The target was macrophage migration inhibitory factor from Neoheterodontei.

Target sequence: MMPRFAIVMRTNIEKLDDKTTFLKNTSQYLSKRLETEEKSLSLELQTGVCIMRGGSMDKAFNIDIHHNTDSVDKVTKVQIAEDIATFINKELNINIDKTLVLFFDTRKCS

Starting minibinder: GPYYFELDFPAEQRAFRRLDDAARRGAPPAELARRAQRFHRLVRRRARANPDDEEVQDNLRQVVAYLRADYGPRVGIDFEQ

Co-folded model of the target and the binder:
Amino acid sequence: MMPRFAIVMRTNIEKLDDKTTFLKNTSQYLSKRLETEEKSLSLELQTGVCIMRGGSMDKAFNIDIHHNTDSVDKVTKVQIAEDIATFINKELNINIDKTLVLFFDTRKCS
Amino acid sequence: GPYYFELDFPAEQRAFRRLDDAARRGAPPAELARRAQRFHRLVRRRARANPDDEEVQDNLRQVVAYLRADYGPRVGIDFEQ
């Protein structure tokens, strides 16, 4: 069975110039990075969310990754988180230190 | 680097969700403190029950870093491992 991911993204950026383009780019990137198909991804983006990180209201990004796969383990979680933070830095100019990546295994009664 | 952690246990997931939802609602610092402390205690309890599990210990470190960054100043608590 192809791995499935339900992904919720939140940022304190109030307004992205082109949310559709960001979502398309993110879908393409994540399908490749997570070794799945775009049709197996569900992406939600919430902008204008009140986020303070490190006592700062600087641009920040949160991504919740709901997955059903064994390929997300302690070694790959770190690598995935670093790679996603790098992608978000490139796309949105959000400092890597301002990105949070959460993993939820849906098979474990999320 | 980025913050990252995994929430595989239902009680931890619920505690995190309640904290995150409260923050998004603009809940007062007292509620945020209570919910952050509940989440913190659950993660710490599991880590203390599994002292030799490196993944569990790293997860606690990351949760503490997250709580210090996102909630510590807001609620006046110094979250510790």

All structures and binding outcomes here are computational predictions, and none comes from an assay.

The first trial combined P2K and Y3F, and predicted engagement fell sharply relative to the parent sequence, the best design so far. The binder's Pro2 had rested against target Ala81, Glu82, Ala85 and Thr99. Tyr3, in the binder's strand, had touched target Arg53 and Leu100 and paired its backbone with Thr99 and Val101. The variant could not be placed reliably, so its contacts offered no explanation.

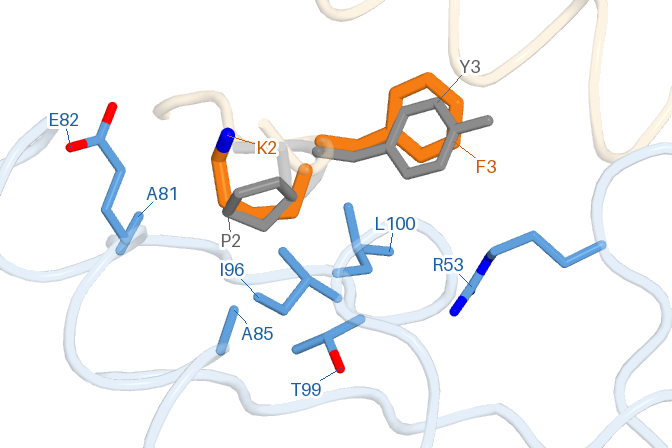
P2K and Y3F near target Arg53, Ala81, Glu82, Ala85, Thr99 and Leu100, with old side chains gray, new ones orange and target residues blue. In every panel, a dashed line is a polar contact in that particular model; the text goes by what most predictions agree on, which may be fewer bonds.

Incorporating P2A and D20T reduced predicted affinity. Ala2 made a backbone hydrogen bond to target Glu82 but gave up the proline's packing, while Thr20 lost the aspartate's glancing contact with target Arg10. The missing proline ring seemed the likelier cause, though neither substitution was tested alone.

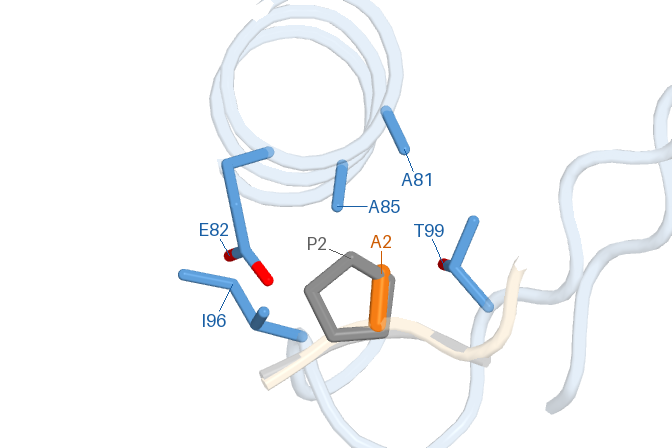
P2A beside target Ala81, Glu82, Ala85 and Thr99.

F5Y was predicted to bind worse than the parent sequence. Like the phenylalanine, Tyr5 lay against target Leu100 and Leu102 and paired its backbone with Val101 and Phe103. The contacts did not explain the loss, although a hydroxyl may be costly to bury among leucines.

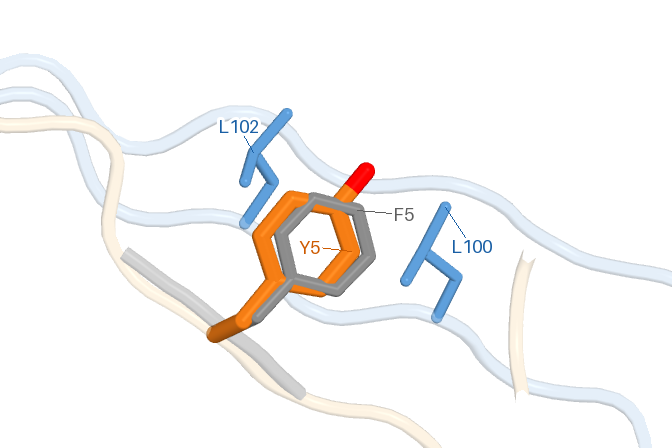
F5Y beside target Leu100 and Leu102.

Set against the parent sequence, A69S was indistinguishable in modelled binding and was not kept. Ser69, in the binder's third helix, retained the backbone pairing with target Gly54 and added a side-chain hydrogen bond to it. Elsewhere, binder Arg24 reached target Val49 and binder Glu54 formed a salt bridge with target Lys74, to no net benefit.

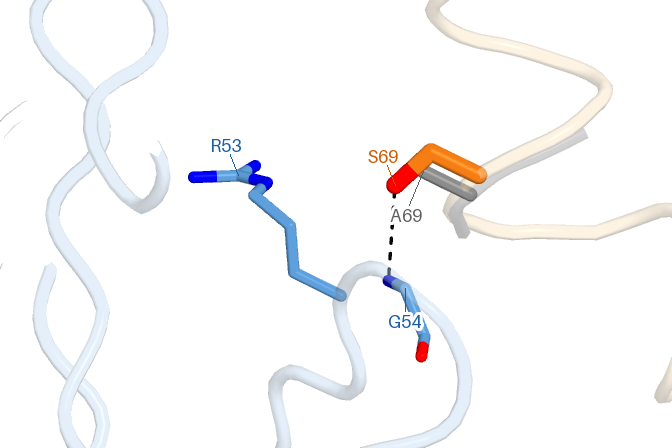
A69S beside target Arg53 and Gly54.

With F5V, predicted engagement declined. Val5 preserved the strand pairing and touched target Leu102, but no longer Leu100. Its neighbors shifted too, binder Tyr4 leaving target Val101 and binder Glu6 leaving target Phe103. Valine was probably too small to seat the strand as phenylalanine had.

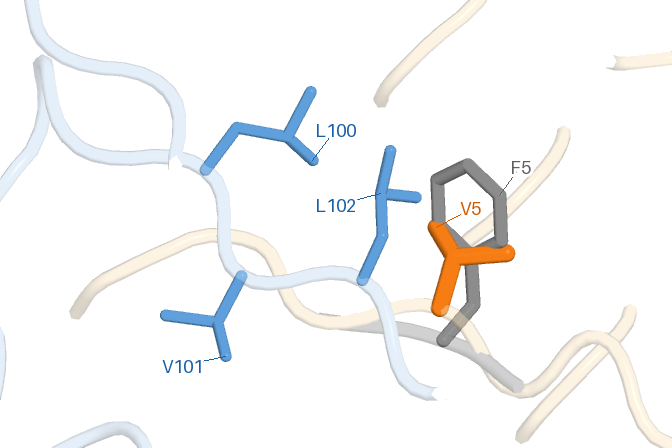
F5V beside target Leu100, Val101 and Leu102.

Introducing Y3I raised predicted affinity, and this variant became the parent sequence. Ile3 kept the backbone bonds to target Thr99 and Val101 and the contact with Leu100. It let go of target Arg53, and binder Phe5 came off Leu100, so the gain did not come from extra contacts. A β-branched hydrophobic residue favors strand geometry and may simply have fitted better.

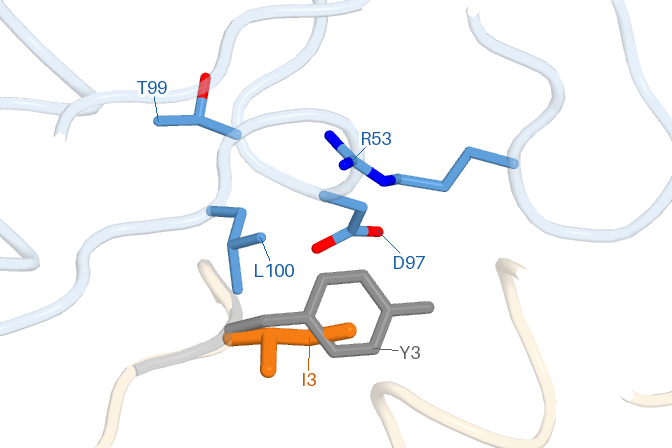
Y3I near target Arg53, Asp97, Thr99 and Leu100.

E6S did better than the parent sequence in the prediction and was carried forward. Glu6 had made a salt bridge with target Lys77, a hydrogen bond to His67 and contact with Phe103, but it also sat near the negative charge of Asp105. Ser6 only hydrogen-bonded to Lys77. Binder Asp8 now bonded to the backbone of target Asp105, and binder Gln13 and Arg24 met target Phe104 and Val49, respectively. Relieving the repulsion plausibly outweighed losing the salt bridge.

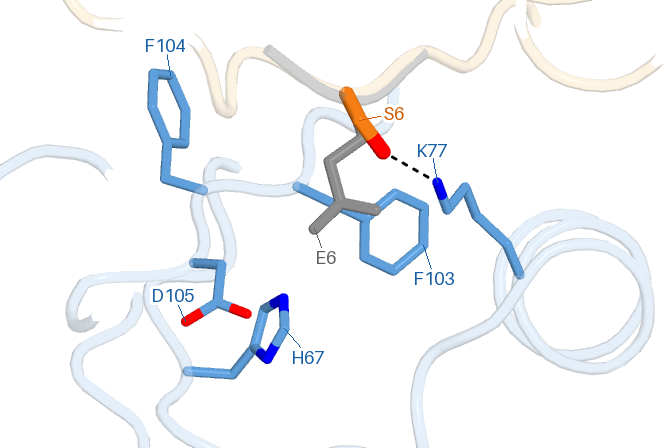
E6S among target His67, Lys77, Phe103 and Asp105.

When P2K alone was compared with the parent sequence, its modelled binding was far inferior. Lys2 gained a salt bridge with target Glu82 and still touched Ala81, but lost Ala85 and Thr99. The backbone bonds from binder Gly1 to target Asp97 and from binder Ile3 to target Thr99 also disappeared. The rigid proline had apparently been holding the start of the strand in place.

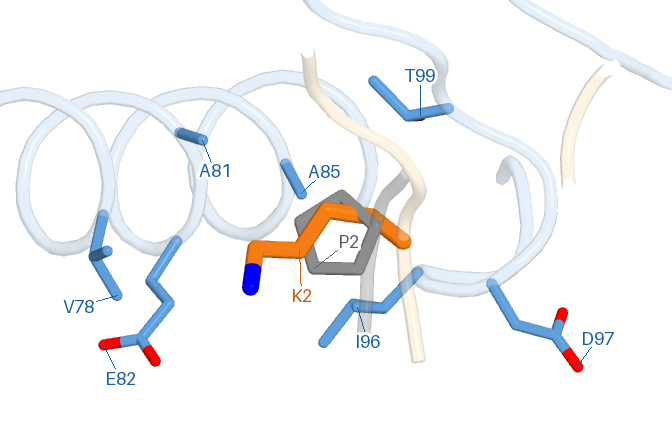
P2K near target Ala81, Glu82, Ala85, Asp97 and Thr99.

Together, Y4F and S6Y greatly reduced predicted engagement. Phe4 kept the tyrosine's contacts with target Val78, Ala81 and Val101 and added Phe103. Tyr6 replaced the serine's hydrogen bond with packing against target Lys77 and Phe103, while binder Pro2 slipped off target Thr99. The added bulk may have displaced the strand, but the two substitutions could not be separated.

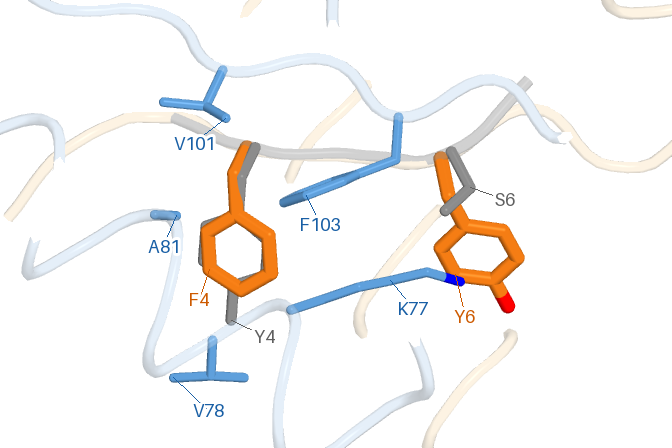
Y4F and S6Y near target Lys77, Val78, Ala81, Val101 and Phe103.

Incorporating F5L and A69Y cut predicted affinity steeply. Leu5 held the strand pairing and target Leu102 but did not reach Leu100. Tyr69 kept its backbone bond to target Gly54, leaned on Arg53 and Gly54, and hydrogen-bonded to Lys98. Meanwhile the binder's N-terminal residues lost their hold on target Asp97 and Thr99, which probably mattered more than the new contacts.

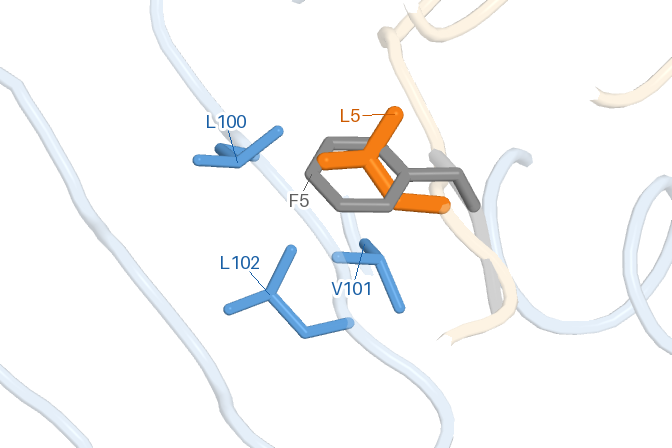
F5L beside target Leu100, Val101 and Leu102.

The pair F5W and F9M was predicted to be much worse than the parent sequence. Trp5 made the same contacts as phenylalanine, and Met9 lost a marginal one with target Cys109. Binder Pro2, Asp8 and Arg24 parted from target Thr99, Asp105 and Val49, respectively. An oversized indole could have disturbed both ends of the strand, though F9M may have contributed.

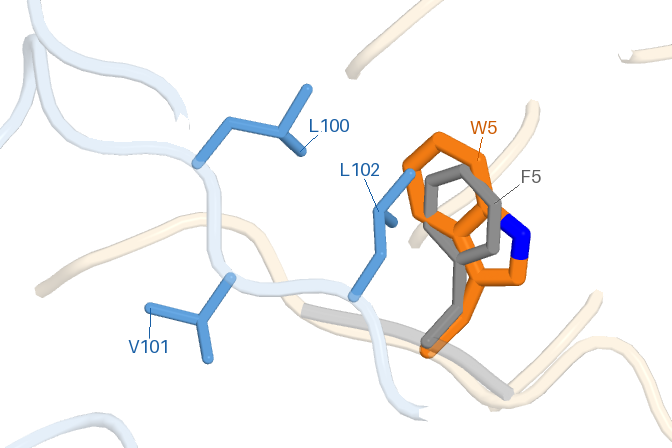
F5W beside target Leu100, Val101 and Leu102.

Set against the parent sequence, P2K with P10N was far inferior in computed binding. Lys2 lay along target Ala81, Glu82, Ala85 and Ile96 but missed Thr99. Asn10, where proline had only grazed the target, bonded to the backbone of Lys108 and touched Cys109. However, the bonds from binder Ile3 to target Thr99 and from binder Asp8 to target Asp105 were lost. The outcome resembled that of P2K alone.

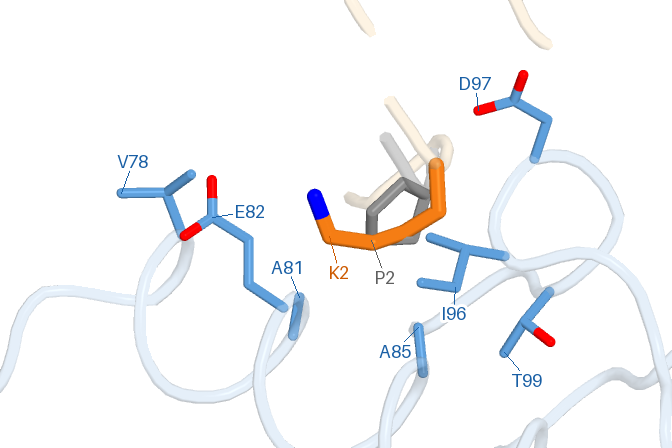
P2K near target Ala81, Glu82, Ala85, Ile96 and Thr99.

With S6W and L7I, predicted engagement decreased. Ile7 reproduced the leucine's backbone pairing with target Phe103 and its contact with Phe104. Trp6 traded the serine's hydrogen bond for packing against target Lys77 and Phe103, and binder Asp8 lost its bond to target Asp105. As with tyrosine, a large ring at position 6 seemed a poor fit, although it was never tested alone.

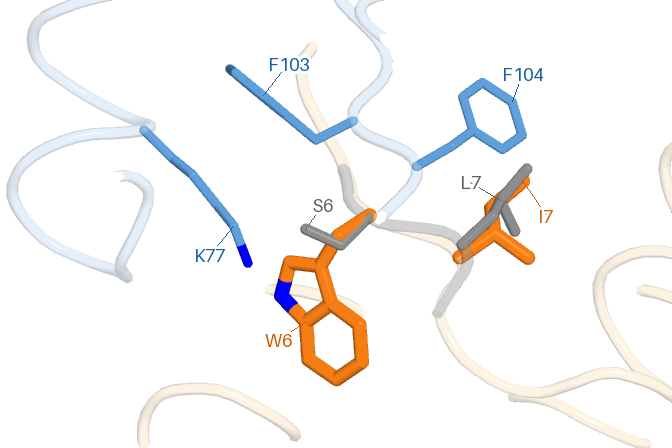
S6W and L7I near target Lys77, Phe103 and Phe104.

Introducing D8E and R17H lowered predicted affinity. Asp8 had bonded to the backbone of target Asp105 and formed a salt bridge with Lys108. The longer Glu8 paired with Lys77 instead and brought its charge close to Asp105. His17 exchanged the arginine's hydrogen bond to target His66 for contact with Phe104. Renewed repulsion was a plausible cause, but either substitution could have been responsible.

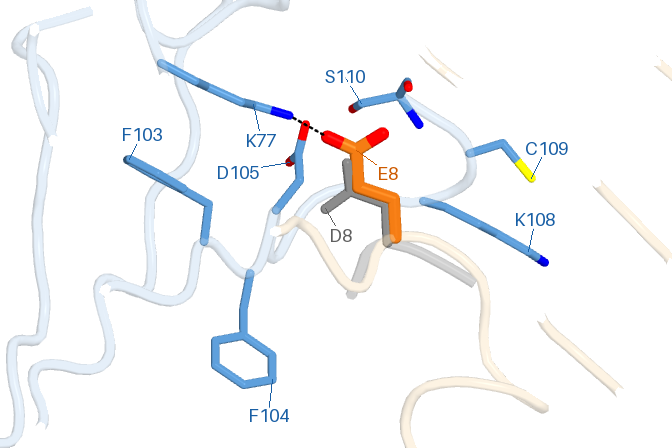
D8E near target Lys77, Asp105 and Lys108.

L7V with F9I was predicted to bind better and became the parent sequence. Val7 preserved the pairing with target Phe103 and the contact with Phe104, while Ile9 made no lasting contact where phenylalanine had brushed Cys109. Binder Asp8 settled against target Asp105, and binder Arg24 left target Val49. These small changes did not clearly explain the gain.

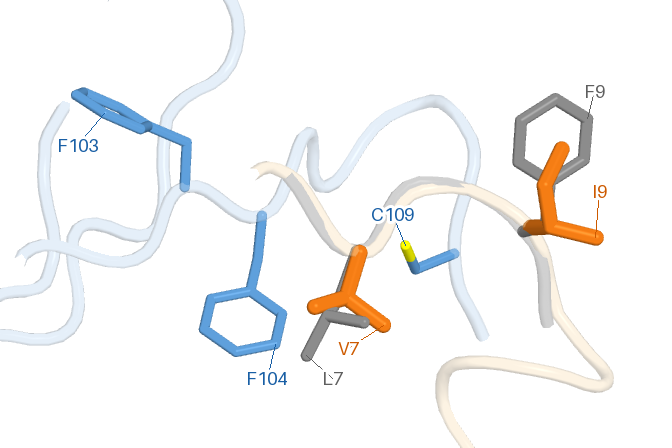
L7V and F9I near target Phe103, Phe104 and Cys109.

Compared with the parent sequence, Q13R with Y66F was superior in modelled binding and was kept. Arg13, in the binder's first helix, retained the glutamine's contacts with target Phe104 and Cys109 and added hydrogen bonds to the backbones of Asp105 and Cys109, an arrangement suited to a long guanidinium donor. Binder Pro10 also came against target Cys109. Phe66 touched target Leu100 as tyrosine had, without the hydroxyl. Either substitution, or both, may have helped.

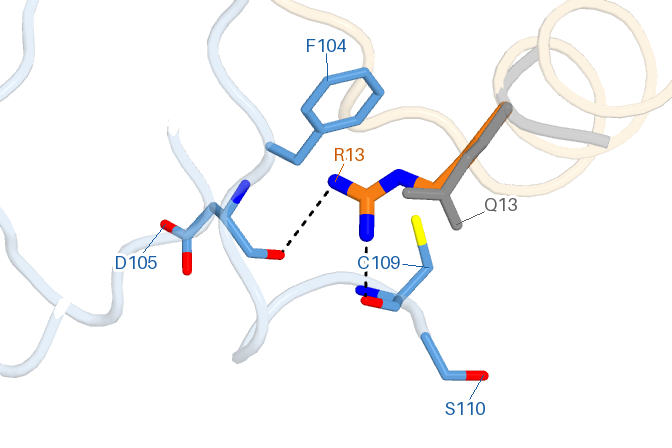
Q13R near target Phe104, Asp105, Cys109 and Ser110.

This last variant was the best overall. It carried Y3I, E6S, L7V, F9I, Q13R and Y66F, and was predicted to bind far better than the starting design, with a confidently modelled interface.

Final sequence: GPIYFSVDIPAERRAFRRLDDAARRGAPPAELARRAQRFHRLVRRRARANPDDEEVQDNLRQVVAFLRADYGPRVGIDFEQ

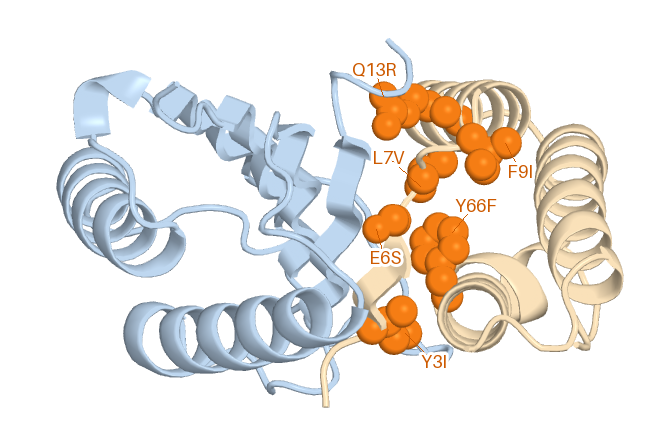
The final complex, with the target pale blue, the binder pale orange and side chains that differ from the start as orange spheres.

The predictions favored a binder whose positions 3, 5 and 7 paired as a strand with target Thr99, Val101 and Phe103. That strand did best with proline at 2 against the target helix, isoleucine at 3, and phenylalanine at 5 over target Leu102. A small neutral serine suited position 6 near target Lys77 and Asp105. The best design also had Tyr4 against target Val78 and Ala81, Val7 on Phe104, Asp8 at Asp105, Arg13 bonding to the target's C-terminal backbone and Phe66 on Leu100, though none of these was tested in isolation. The predictions disfavored replacing Pro2 or Phe5, glutamate near target Asp105 and, less certainly, bulky rings at position 6. New side-chain contacts did not compensate when the ends of the strand lost their backbone hydrogen bonds.